User: The target is a gamma-glutamylcyclotransferase from Gammaproteobacteria: MTIRVAVYGTLKKGLSNAHYLEHAHYLGTDCLTDIVLYDLGPWPGARLEASLGIDVEVYEIDTNQLQQLDELEDYDAIEPRNGMYDRIQIETRFGLAWVYLYLLPVEGRPRICSGGWLPGEGRDHRNMNDMEETTI

The starting binder is a nanobody: QVQLQESGGGLVQAGGSLRLSCAASGTTVENSYAGWYRQAPGKEREFVATIWGGDKTDYADSVKGRFTISRDNAKNTVYLQMNSLKPEDTAVYYCAVVPDLLRPKLYWGQGTQVTVSS

Where does it sit?

Model: It covers a site made mostly of loops. With each chain numbered sequentially, binder Tyr33 and Trp52 lie against the target's Leu40–Trp43 loop. CDR3 reaches target Trp43, Leu72, Asp74 and Met84, while the framework meets target Leu104, Pro105 and Arg109. All structures and binding effects here are computed, not measured.

User: The first trial makes Arg103→Gly and Pro104→Ile in CDR3. The arginine forms a salt bridge with target Glu71, and the proline rests on target Leu72. What happens?

Model: The pair is predicted to be neutral, so the starting design remains the parent sequence. Gly103 only grazes target Leu72, and Ile104 lies against target Trp43. The new packing may offset the lost salt bridge.

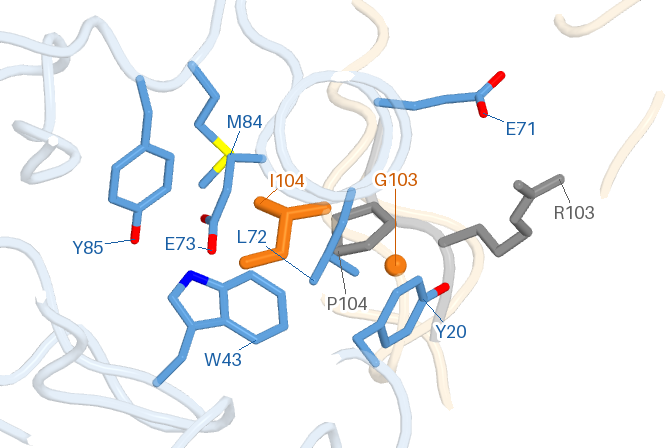
Arg103→Gly and Pro104→Ile, with old side chains gray, new ones orange, and target residues including Trp43, Glu71 and Leu72 blue. Here and below, any dashes link polar atoms that lie close in one sampled model; the text follows the consensus of the predictions, so the two can differ.

User: Trp52 in CDR2 covers target Gly41, Pro42 and Arg123. What about Trp52→Asp?

Model: Predicted affinity falls sharply, and Trp52 stays. No reliable binding arrangement emerges. A small, charged side chain probably cannot replace a broad ring against this loop.

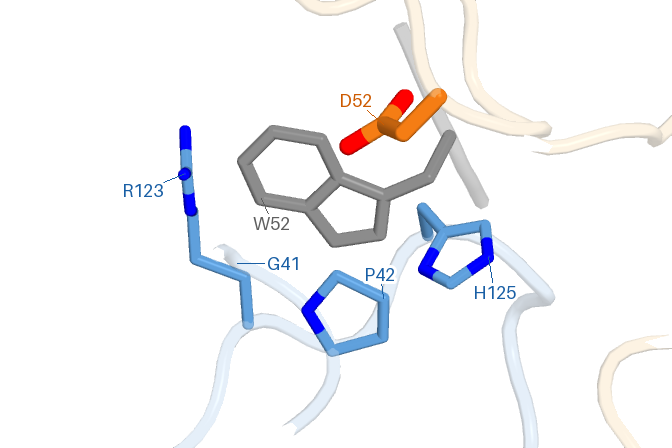
Trp52→Asp beside target Gly41, Pro42 and Arg123.

User: And Lys56→Thr, where the CDR2 lysine has no lasting target contact?

Model: Predicted binding is about unchanged, and the substitution is not kept. Thr56 also lacks a steady partner, which may explain this, although the binder shifts and its Leu101 gains contact with target Pro42.

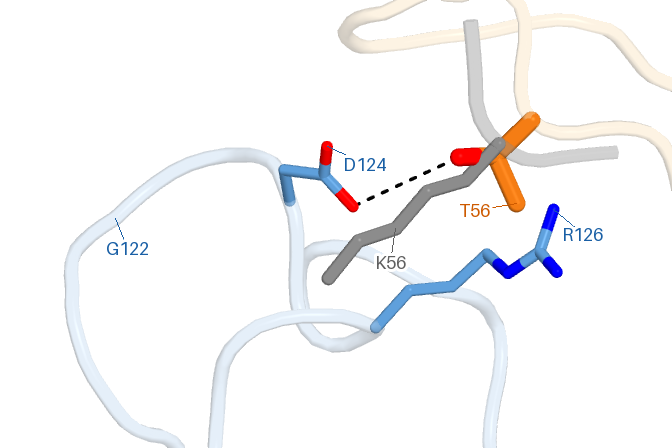
Lys56→Thr with target Gly122, Asp124 and Arg126.

User: What if Lys56→Arg comes with Thr50→Gln? That CDR2 threonine just brushes target Arg109.

Model: This is predicted to boost binding greatly, and both enter the parent sequence. Gln50 hydrogen-bonds to the target's Leu40 backbone and Arg109, while Arg56 finds no steady contact. The binder shifts, losing the bond from its Tyr33 to target Leu40 and the salt bridge from its Asp58 to target Arg109. Glutamine's longer reach and ability to both donate and accept hydrogen bonds plausibly help, though neither substitution is tested alone.

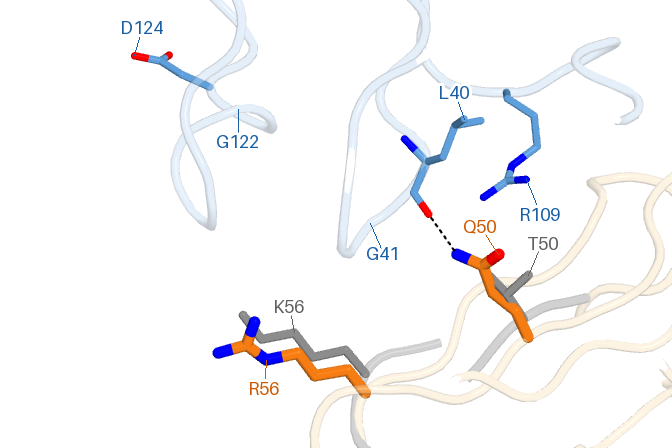
Thr50→Gln and Lys56→Arg with target Leu40, Arg109 and Gly122.

User: Asp58 in CDR2 now has no stable partner. How does Asp58→Tyr fare?

Model: It is predicted to bind worse, so Asp58 remains. Tyr58 hydrogen-bonds to the target's Gly108 backbone and lies on its Arg109 and Pro110, but binder Leu106 loses its backbone hydrogen bond to target Asp74. That distant loss may outweigh the local gains.

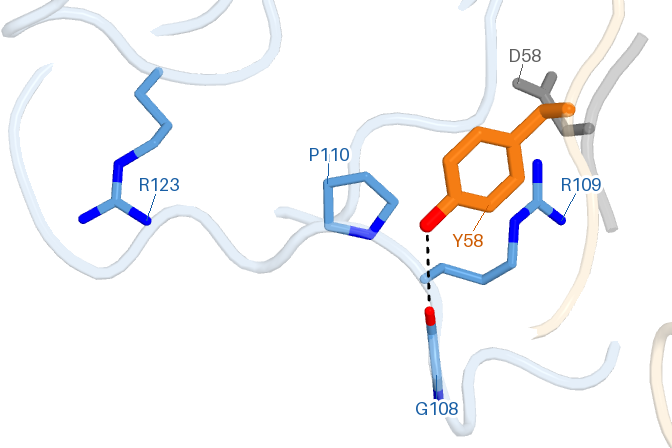
Asp58→Tyr beside target Gly108, Arg109 and Pro110.

User: Tyr33 in CDR1 contacts target Trp43, and Lys105 in CDR3 forms a salt bridge with target Asp74. What do Tyr33→Asp and Lys105→Thr do?

Model: They are predicted to be strongly deleterious and are dropped. The binder cannot be placed with confidence. Losing the aromatic packing, the charge pair or both could be responsible.

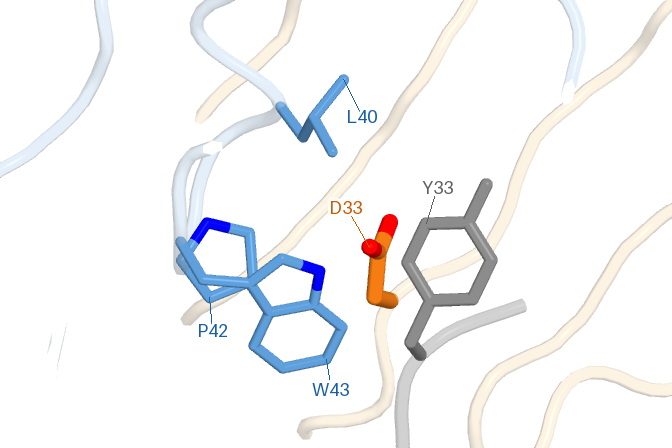
Tyr33→Asp beside target Leu40, Pro42 and Trp43.

User: What about Leu102→Asp with Pro104→Arg in CDR3? The leucine lightly touches target Asn17, Tyr20 and Leu72, and the proline still rests on that Leu72.

Model: Predicted affinity rises, making this the parent sequence. Asp102 makes only glancing contacts. Arg104, however, hydrogen-bonds to target Thr10, forms a salt bridge with target Glu73, and fits against target Trp43, Glu73, Met84 and Tyr85. Its backbone also bonds to that of target Leu72. Filling this partly aromatic, partly polar niche probably helps, although Asp102 may contribute.

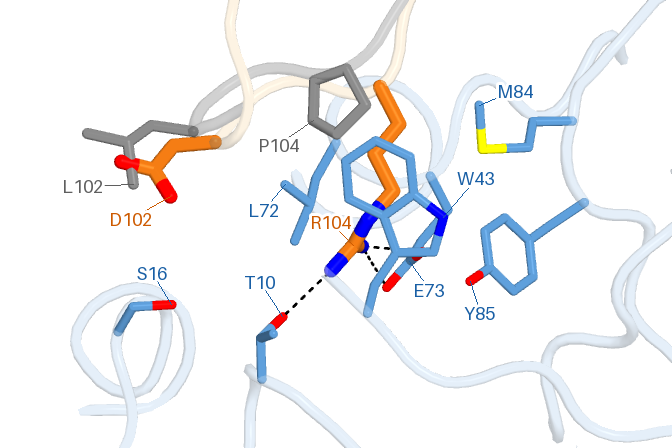
Leu102→Asp and Pro104→Arg with target Thr10, Trp43, Glu73 and Tyr85.

User: Binder Gln50 bridges target Leu40 and Arg109, and binder Arg56 now leans on target Gly122. What follows from Gln50→Arg and Arg56→Leu?

Model: The design is predicted to bind far worse and is set aside. Arg50 keeps the bond to target Leu40 but puts a positive charge near target Arg109, while Leu56 meets target Glu121. Repulsion is a likely cause, despite new salt bridges elsewhere, but the two effects are not separated.

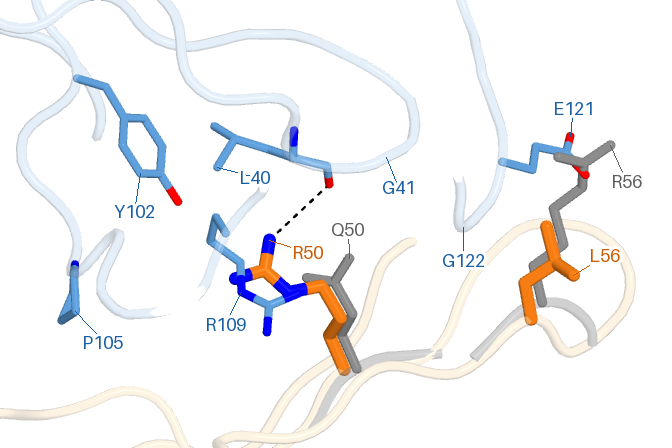
Gln50→Arg and Arg56→Leu with target Leu40, Arg109 and Glu121.

User: Suppose Arg56→Lys and Arg104→Pro restore two starting residues, replacing the arginines at target Gly122 and in the niche by target Glu73?

Model: That is predicted to diminish binding greatly, so both arginines stay. Lys56 skims target Gly122 and Asp124, and Pro104 contacts only target Leu72. Asp102 is still present, which supports the inference that Arg104 matters more in the earlier gain.

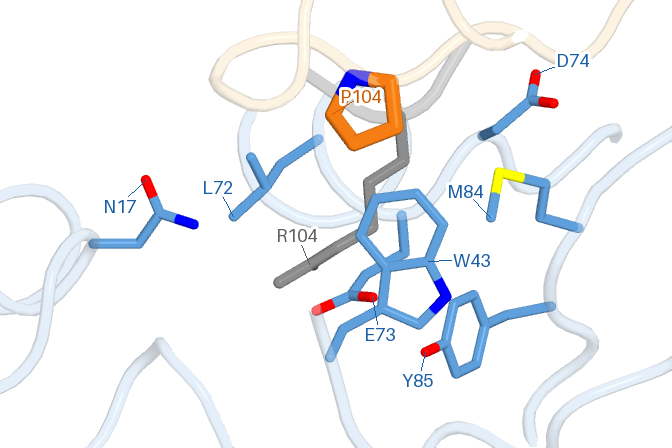
Arg104→Pro with target Trp43, Leu72, Glu73 and Tyr85.

User: How about Gln50→Lys with Thr57→Ser in CDR2? The glutamine bonds to target Leu40 and Arg109, and the threonine has no regular contact.

Model: Predicted affinity falls steeply, and neither is kept. There is no dependable structure to interpret, but lysine, like arginine at position 50, may be repelled by target Arg109.

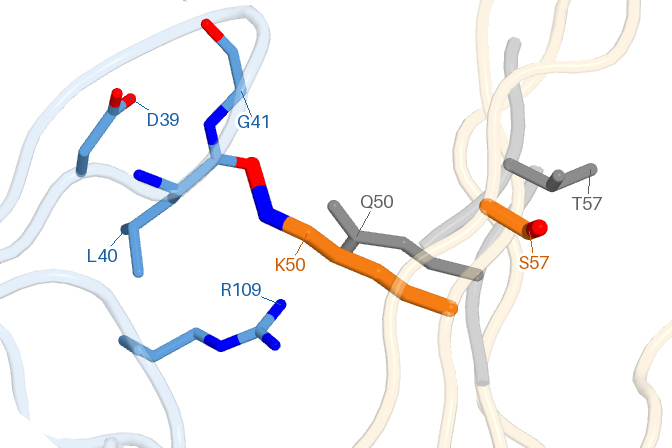
Gln50→Lys and Thr57→Ser with target Leu40, Gly41 and Arg109.

User: Binder Asp58 still lacks a partner, while Leu101 in CDR3 sits on target Trp43. What of Asp58→Glu and Leu101→Tyr?

Model: Together they are predicted to be highly deleterious, and the parent sequence stands. Glu58 grazes target Leu40, Gly41 and Arg109, and Tyr101 spreads over target Pro42, Trp43 and His125. However, binder Arg104 loses packing against target Glu73, and binder Leu106 loses its bond to target Asp74. The added bulk may unsettle CDR3.

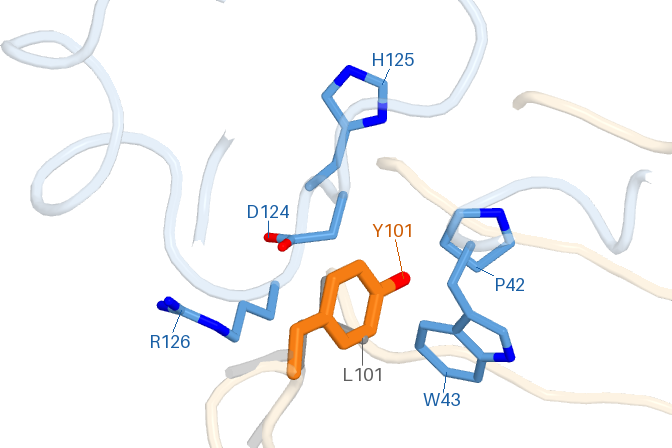
Leu101→Tyr beside target Pro42, Trp43 and His125.

User: In CDR3, Val98 touches target Trp43 and Arg104 fills its niche. What happens with Val98→Ala and Arg104→Asn?

Model: This variant is predicted to bind much worse and is discarded. Ala98 still touches target Trp43. Asn104 keeps contacts with target Leu72, Glu73, Met84 and Tyr85 but misses target Thr10 and Trp43, suggesting it is too short. Binder Leu101 also leaves target Trp43, and binder Leu106 loses its backbone bond; either substitution could contribute.

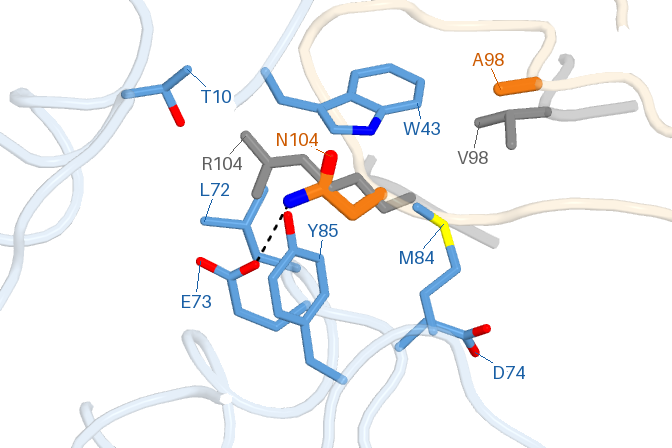
Val98→Ala and Arg104→Asn with target Thr10, Trp43 and Glu73.

User: Neither Thr57 nor Asp58 of the binder holds a target contact. What do Thr57→Asn and Asp58→Gly do?

Model: They are predicted to diminish binding severely and are not adopted. Neither new residue engages the target, and the binder shifts. The contacts do not explain the loss, though glycine might loosen CDR2.

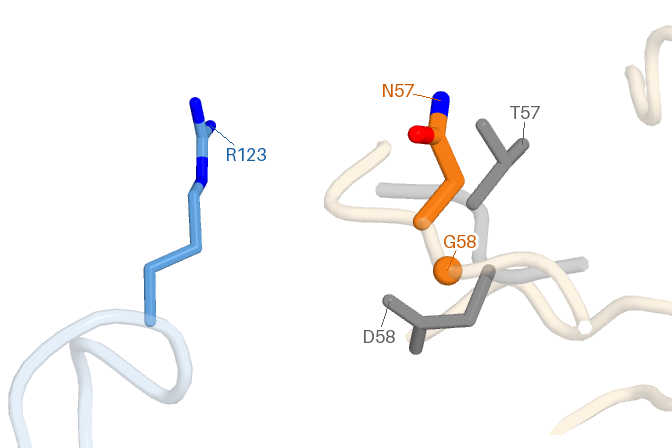
Thr57→Asn and Asp58→Gly with target Arg123.

User: And Arg56→Gly with Leu106→Phe? The arginine meets target Gly122, while the CDR3 leucine lies on target Met84 and Leu104 and bonds through its backbone to target Asp74.

Model: Predicted affinity falls a long way, so the parent sequence is retained. Gly56 just brushes target Asn127. Phe106 keeps the packing but loses the hydrogen bond. The ring may displace the backbone, though removing Arg56 could also matter.

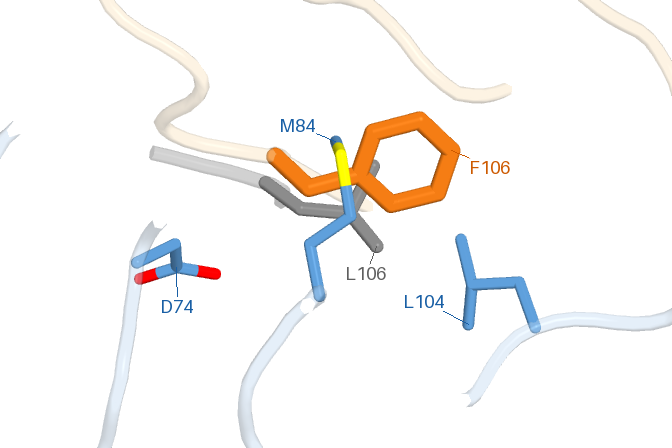
Leu106→Phe beside target Asp74, Met84 and Leu104.

User: Binder Tyr33 now lies against target Pro42 and Trp43. What does Tyr33→Phe do?

Model: It is predicted to be strongly deleterious, and tyrosine stays. Phe33 touches the same residues, yet binder Leu106 again loses its bond to target Asp74. The hydroxyl apparently matters, but the local contacts do not show why.

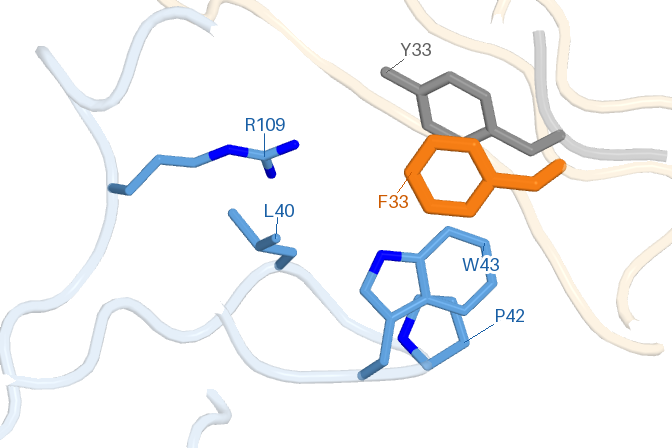
Tyr33→Phe with target Leu40, Pro42, Trp43 and Arg109.

User: Arg103 in CDR3 now only skims target Leu72. What about Arg103→Lys?

Model: The substitution is predicted to be beneficial and joins the parent sequence. Binder Lys103 and Arg104 both settle against target Leu72, the backbone of binder Asp102 bonds to target Asn17, and framework Arg45 meets target Pro105. Arg104 loses its salt bridge with target Glu73, suggesting that a close fit matters more than that charge pair.

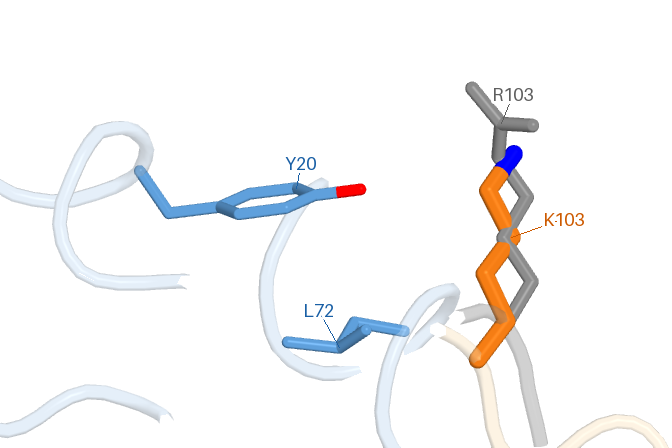
Arg103→Lys beside target Tyr20 and Leu72.

User: Which design is best overall?

Model: The one carrying Thr50→Gln, Lys56→Arg, Leu102→Asp, Arg103→Lys and Pro104→Arg. It is predicted to bind far better than the start, with a confidently modelled interface.

Its sequence is: QVQLQESGGGLVQAGGSLRLSCAASGTTVENSYAGWYRQAPGKEREFVAQIWGGDRTDYADSVKGRFTISRDNAKNTVYLQMNSLKPEDTAVYYCAVVPDLDKRKLYWGQGTQVTVSS

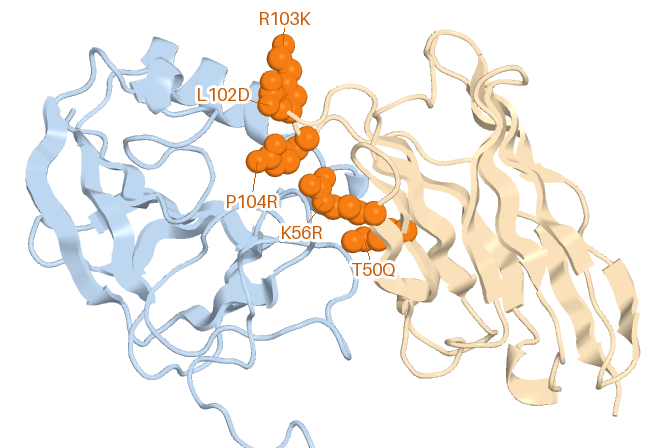
The whole final complex, with the target pale blue, the binder pale orange and side chains that differ from the start as orange spheres.

User: What does this target want from a binder?

Model: The predictions favor aromatic and aliphatic cover for the target's Gly41–Trp43 stretch, supplied by binder Tyr33, Trp52, Val98 and Leu101. They favor a neutral amide at binder position 50, bridging target Leu40 and Arg109, and a long arginine at 104, reaching target Thr10 and Trp43. Alongside, binder Lys103 rests on target Leu72, binder Lys105 and Leu106 hold target Asp74, and framework Tyr37, Phe47 and Trp108 cover target Leu104, Pro105 and Arg109.

In the binder, they disfavor aspartate at 52, phenylalanine at 33 and tyrosine at 58. Paired substitutions also argue, less directly, against positive charge at 50, shorter residues at 104 and extra bulk at 101 or 106. The backbone bond from binder Leu106 to target Asp74 appears worth protecting, since designs that lose it are predicted to bind worse even when they gain contacts elsewhere.